A phenylalanine, set among histidines and charged side chains, marks the binding site on this target, a DUF309 domain-containing protein from a Deltaproteobacteria bacterium.

Target sequence: MADALDLIRSRQWFEAHESLEDLWREAEGKRRRHLQGLLHIVVSLEHLRRGNPRGCQGQWDKARQRLADVPPCFAGLEIPGWMDELEVFFRRLDLAAAAEARLFTQPIPEIETWPIPALAQDNSTMR

The starting minibinder, 63 residues long: PTREEIEEAIRDYERARSNLAQDYEYYVRKGENPFKSIWFQSAAEMFAEARERLERLLREAAQ

The predicted pose of the binder on its target:
Amino acid sequence: MADALDLIRSRQWFEAHESLEDLWREAEGKRRRHLQGLLHIVVSLEHLRRGNPRGCQGQWDKARQRLADVPPCFAGLEIPGWMDELEVFFRRLDLAAAAEARLFTQPIPEIETWPIPALAQDNSTMR
Amino acid sequence: PTREEIEEAIRDYERARSNLAQDYEYYVRKGENPFKSIWFQSAAEMFAEARERLERLLREAAQ
């Protein structure tokens, strides 16, 4: 799990999906459903990195379905907050229209600016 | 369908086929089963969709 968290937060989507799949294959019940949803998020972002709007949209739809009931903290990450940021991000990309047209119509920002999830205990302010 | 639409669908089909073949080789080289990968499943869906779209456009053009 820690390796997957580091990979997600460093935007290494493909590697993150490989690490998450190992955990997903051994998981059961609600944890398995939520891990699959997380896999769908990272796969959607890898499609975005490769410029594939249909793949991005399709995987994002699957992620929302699997993570609809995810707790505020899952796998050490604030997943609902990340999904809220991704919803805004994909809307700015006009992802639904891009998927229909099979081509992104908005500029894709540099990958270093793409939303990443906060660590579940990363809400302290140092003073 | 226009000639441009058909040509675009052919390019998309060829790209999706090539991408899927590269993904398959990647997993085989790693000694992993591609059919148990969500990434490979996604790539296969993209190929199937591109093939279906091309087939539909060709059928419409032949009418």
């Amino acid at each position: 799990m820690a390796d997957a968290l580091d990979l997600i937060r460093s935007r290494q989507w493909f590697e993150a999906h490989e690490s998450l799949e190992d955990l997903w294959r051994e998981a059961e019940g609600k944890r398995r459903r939520h891990l699959q949803g997380l896999l769908h998020i990272v796969v959607s972002l890898e499609h975005l990195r490769r410029g594939n709007p249909r793949g991005c949209q399709g995987q994002w739809d699957k992620a929302r379905q699997r993570l609809a009931d995810v707790p505020p903290c899952f796998a050490g990450l604030e997943i609902p907050g990340w999904m809220d940021e991704l919803e805004v991000f994909f809307r700015r990309l006009d992802l639904a229209a891009a998927a229909e047209a099979r081509l992104f119509t908005q500029p894709i920002p540099e990958i270093e600016t793409w939303p990443i999830p906060a660590l579940a205990q990363d809400n302290s302010t140092m003073r | 369908p226009t000639r441009e639409e058909i040509e675009e669908a052919i390019r998309d089909y060829e790209r999706a086929r090539s991408n899927l073949a590269q993904d398959y080789e990647y997993y085989v080289r790693k000694g992993e089963n591609p059919f148990k990968s969500i990434w490979f499943q996604s790539a296969a869906e993209m190929f199937a969709e591109a093939r279906e779209r091309l087939e539909r456009l060709l059928r419409e053009a032949a009418q």

All structures and outcomes here were computed, and none was checked by experiment. Target residues are labelled as such; the rest belong to the binder.

## Design 1: K30F and E49T

With K30F and E49T, predicted affinity fell sharply. K30 on helix 1 had formed a salt bridge with target E18, and E49 on helix 2 another with target R54. The variant could not be placed reliably, perhaps because both charge pairs were gone.

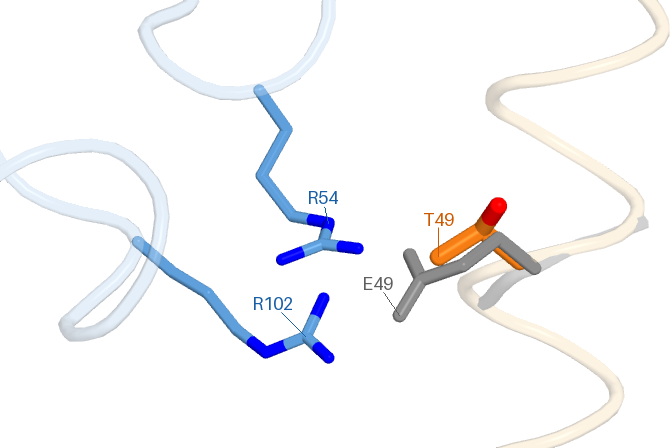
E49T overlaid on the earlier pose near target R54 and R102, with the old side chain gray, the new one orange and target residues blue. Each close-up shows one of several predicted models, with close polar atoms joined by dashes; the text follows the consensus of the predictions, so the two can differ.

## Design 2: Y26F and E32K

Combining Y26F with E32K made the modelled interface deteriorate badly. In the loop, K32 turned a repulsion with target E18 into a salt bridge, but K30 lost its own. F26 still lay against target F14, though without a hydroxyl to hydrogen-bond to target E18.

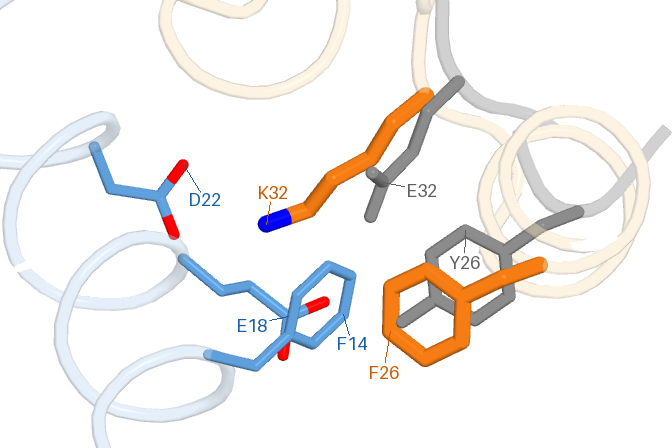
Y26F and E32K beside target F14, E18 and D22.

## Design 3: S37D and M46W

The design carrying S37D and M46W was predicted to bind better and became the current lead. Loop residue S37 had only grazed the target, whereas D37 hydrogen-bonded to target H17, despite the like charge of target E21 nearby. On helix 2, W46 shifted the packing from target R54 and G55 to target R50 and N52, while N19 and D23 gained polar contacts with that same R50. Either substitution could explain the gain.

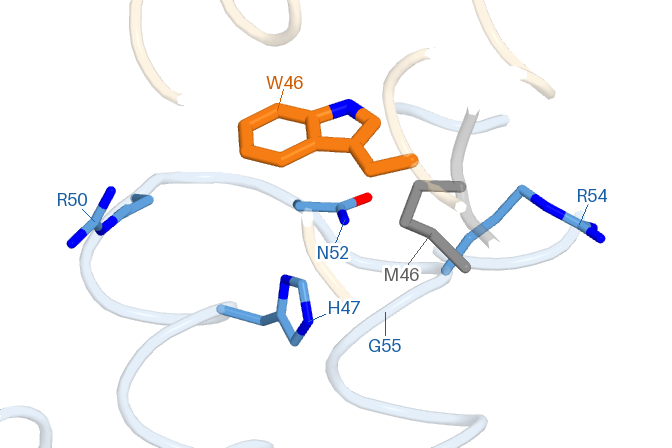
M46W among target H47, R50, N52, R54 and G55.

## Design 4: W39M and R53H

W39M and R53H, both on helix 2, improved the modelled interface and were carried forward into the current lead. M39 kept the tryptophan's partners, target F14, H17, V43, E46, H47 and R50. H53 hydrogen-bonded to target R102, where R53 had brought two positive charges together. Relief of that repulsion is a plausible cause, although the flexible methionine may also have fitted better.

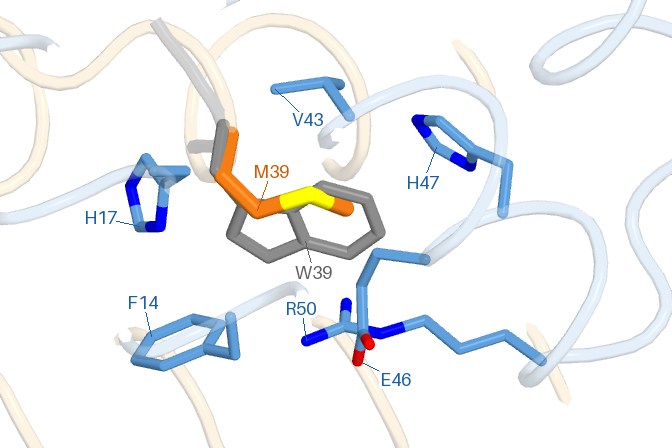
W39M surrounded by target F14, H17, V43, E46, H47 and R50.

## Design 5: Y26F and I38A

Predicted affinity held steady with Y26F and I38A, so neither was kept. A38, on helix 2, preserved the backbone hydrogen bond to target E21, while F26 gave up the bond to target E18. That tolerance casts suspicion on E32K in design 2, though the backgrounds differed.

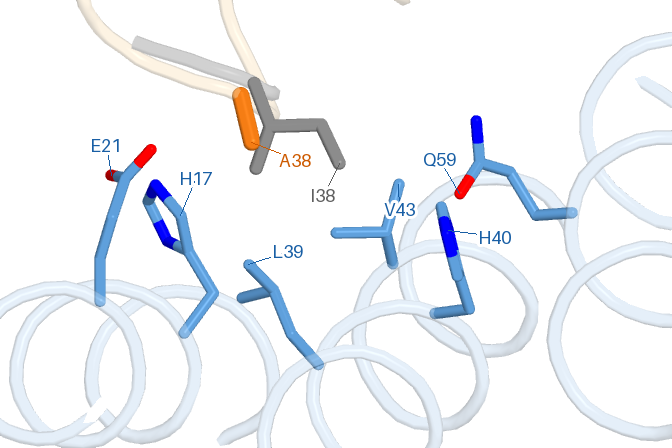
I38A near target H17, E21, L39, H40, V43 and Q59.

## Design 6: N19Y and M39K

Together, N19Y and M39K were expected to hurt greatly. Y19 on helix 1 rested against target R50, as the asparagine had. K39 lost packing with target E46, H47 and R50 and put a positive charge beside that arginine, making it the likelier cause.

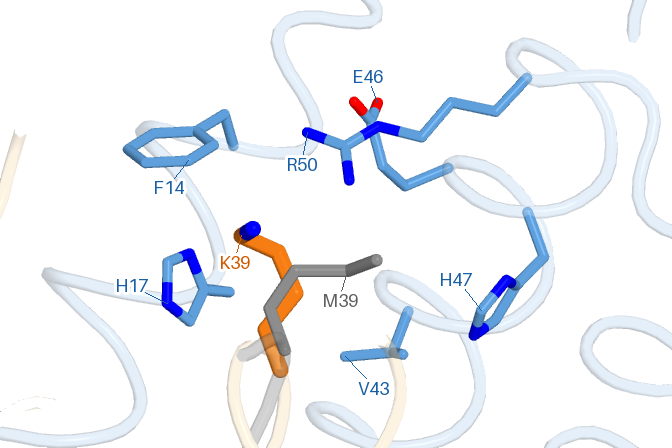
M39K with target F14, H17, V43, E46, H47 and R50.

## Design 7: R15W and K36Q

R15W and K36Q left predicted binding essentially unchanged. On helix 1, W15 exchanged a hydrogen bond to the backbone of target G51 for one to that of target R50. Loop position 36 only brushed target E21 and R25 with either side chain, so it probably had little to lose.

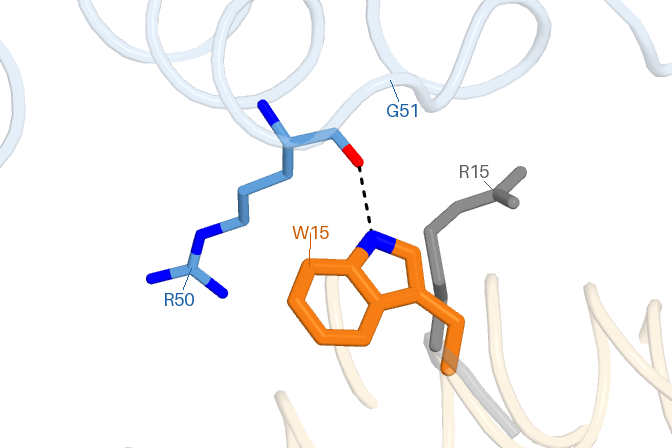
R15W next to target R50 and G51.

## Design 8: E8A and S42D

After E8A and S42D, the modelled interface deteriorated. A8 on helix 1 no longer reached target L103. D42 on helix 2 kept the hydrogen bond to target H47 and added one to target Q59, but M39 lost its packing with that histidine. The new bond may not have repaid the lost packing or the cost of taking a carboxylate out of water.

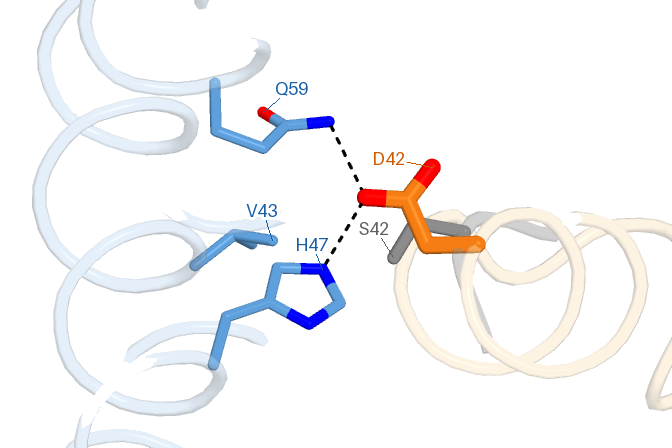
S42D beside target V43, H47 and Q59.

## Design 9: D23F and W46Q

Predicted affinity fell with D23F and W46Q. F23 on helix 1 replaced a salt bridge to target R50 with packing against target F14 and R50, and Q46 moved to target R54 and G55. M39 also lost contact with target H47 and R50, suggesting a looser hold around the arginine despite new contacts elsewhere.

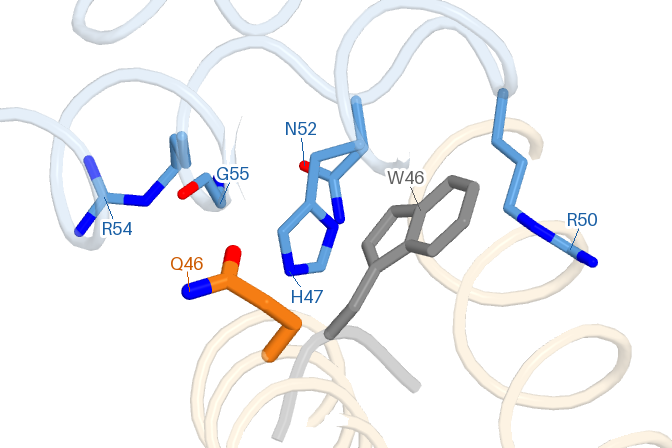
W46Q among target H47, R50, N52, R54 and G55.

## Design 10: D23E and Y26E

A design with D23E and Y26E was predicted to bind far worse. E23 retained the salt bridge to target R50, but E26 made no lasting contact where tyrosine had engaged target F14 and E18. Replacing a ring with an acid beside another acid probably did most of the damage.

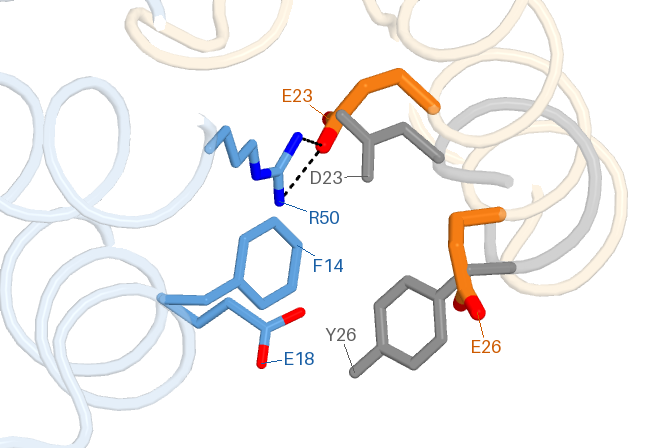
D23E and Y26E with target F14, E18 and R50.

## Design 11: I38D and W46A

The substitutions I38D and W46A were expected to hurt severely. No dependable binding arrangement emerged, so any explanation is tentative. Alanine removed the ring that had covered target R50 and N52, and aspartate put negative charge where the backbone had bonded to the acidic target E21.

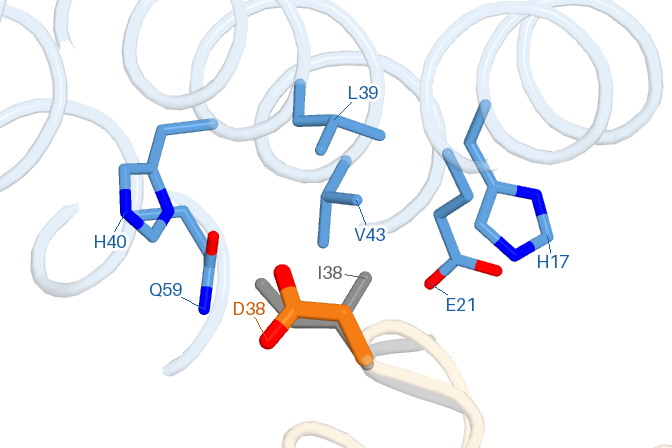
I38D near target H17, E21, L39, H40, V43 and Q59.

## Design 12: D37L and I38Y

D37L and I38Y sent predicted affinity steeply down, and the binder's placement was uncertain. Leucine could not reproduce the hydrogen bond from D37 to target H17, and tyrosine may have been too bulky near target E21.

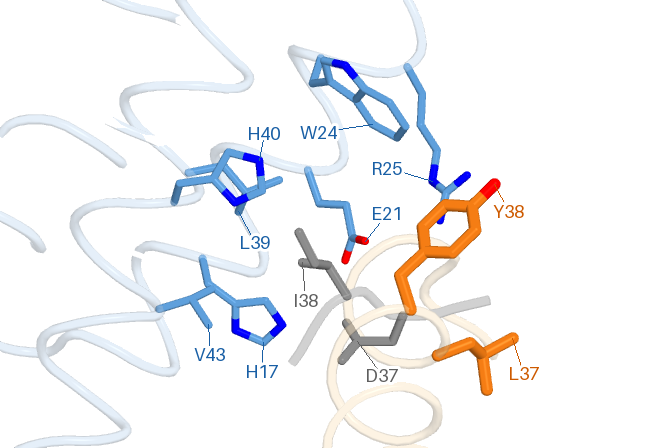
I38Y and D37L overlaid on the earlier pose near target H17, E21, W24 and L39.

## Design 13: D37Q and M39H

The modelled interface deteriorated markedly with D37Q and M39H. Q37 hydrogen-bonded to target R25 instead of target H17. H39 gained a hydrogen bond to target R50 but lost packing with target V43 and H47, hinting that a small polar ring filled this space poorly.

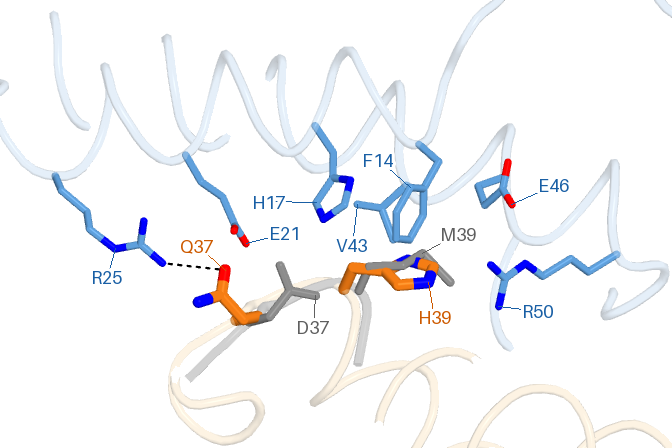
M39H and D37Q with target F14, H17, R25, V43 and R50.

## Design 14: Y27W and K36E

Y27W with K36E was expected neither to help nor to hurt. W27 on helix 1 stayed against target F14, trading a hydrogen bond to target H17 for packing with target E18. E36 added a backbone hydrogen bond to target R25, so gains and losses may have balanced.

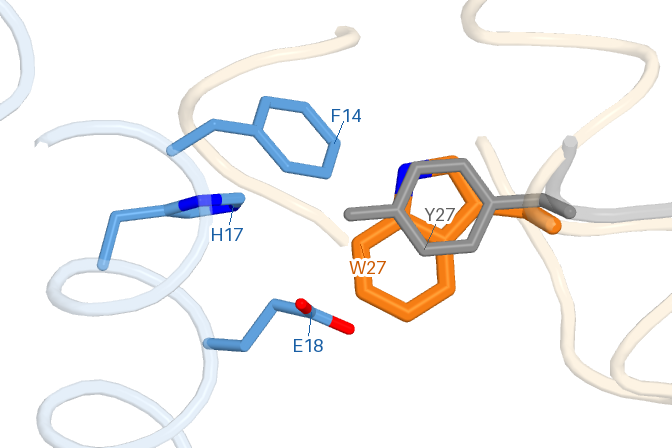
Y27W beside target F14, H17 and E18.

## Design 15: E8R and E49D

With E8R and E49D, the design was predicted to bind about as well as the current lead. R8 still touched target L103 despite the charge reversal. D49 kept the salt bridge to target R54 and added one to target R102; the contacts do not explain why no gain followed.

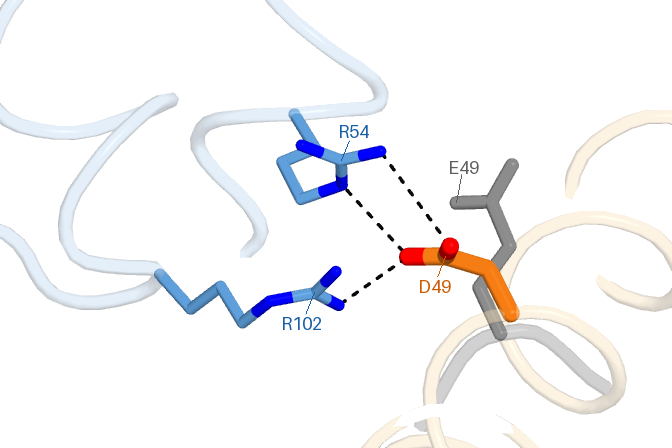
E49D with target R54 and R102.

## Design 16: D37S and E49G

D37S and E49G left predicted affinity level. S37 maintained the hydrogen bond to target H17, suggesting that a charge was unnecessary there. G49 gave up the salt bridge to target R54 and bonded through its backbone to target R102, which lost its hydrogen bond with H53.

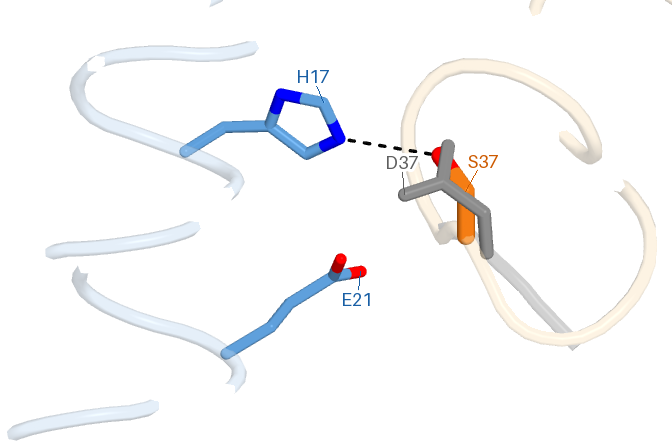
D37S next to target H17 and E21.

## What the target wants

Design 4 was the best overall. Carrying S37D, W39M, M46W and R53H, it had a confidently modelled interface and was predicted to bind far better than the start.

Final sequence: PTREEIEEAIRDYERARSNLAQDYEYYVRKGENPFKDIMFQSAAEWFAEAREHLERLLREAAQ

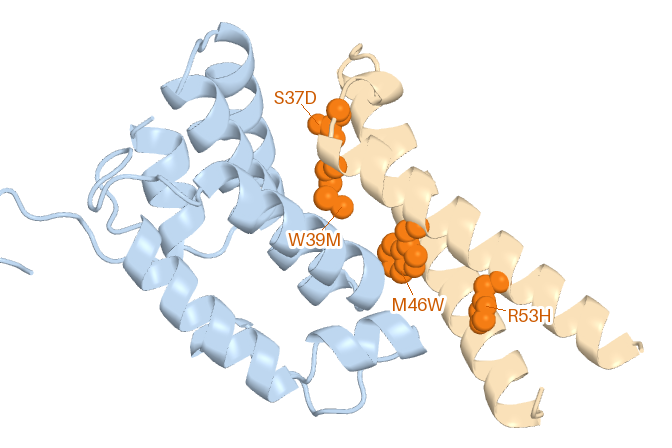
The final complex, with the target pale blue, the binder pale orange and the side chains changed from the start as orange spheres.

The predictions favor a largely nonpolar side chain, such as methionine, at binder position 39 against target F14, H17 and V43, with aromatic rings at 26 and 27 beside that phenylalanine. Around target R50 they favor an acid at 23 and tryptophan at 46. They also lean toward a short hydrogen-bonding residue at 37 for target H17, serine at 42 for target H47, lysine at 30 for target E18 and histidine at 53 for target R102. Positions 15, 36 and 49 appeared more forgiving.

Because substitutions came in pairs, these assignments remain inferences. On that footing, the predictions argue against lysine or histidine at 39, acids at 26, 38 or 42, tyrosine at 38, and removing the ring at 46.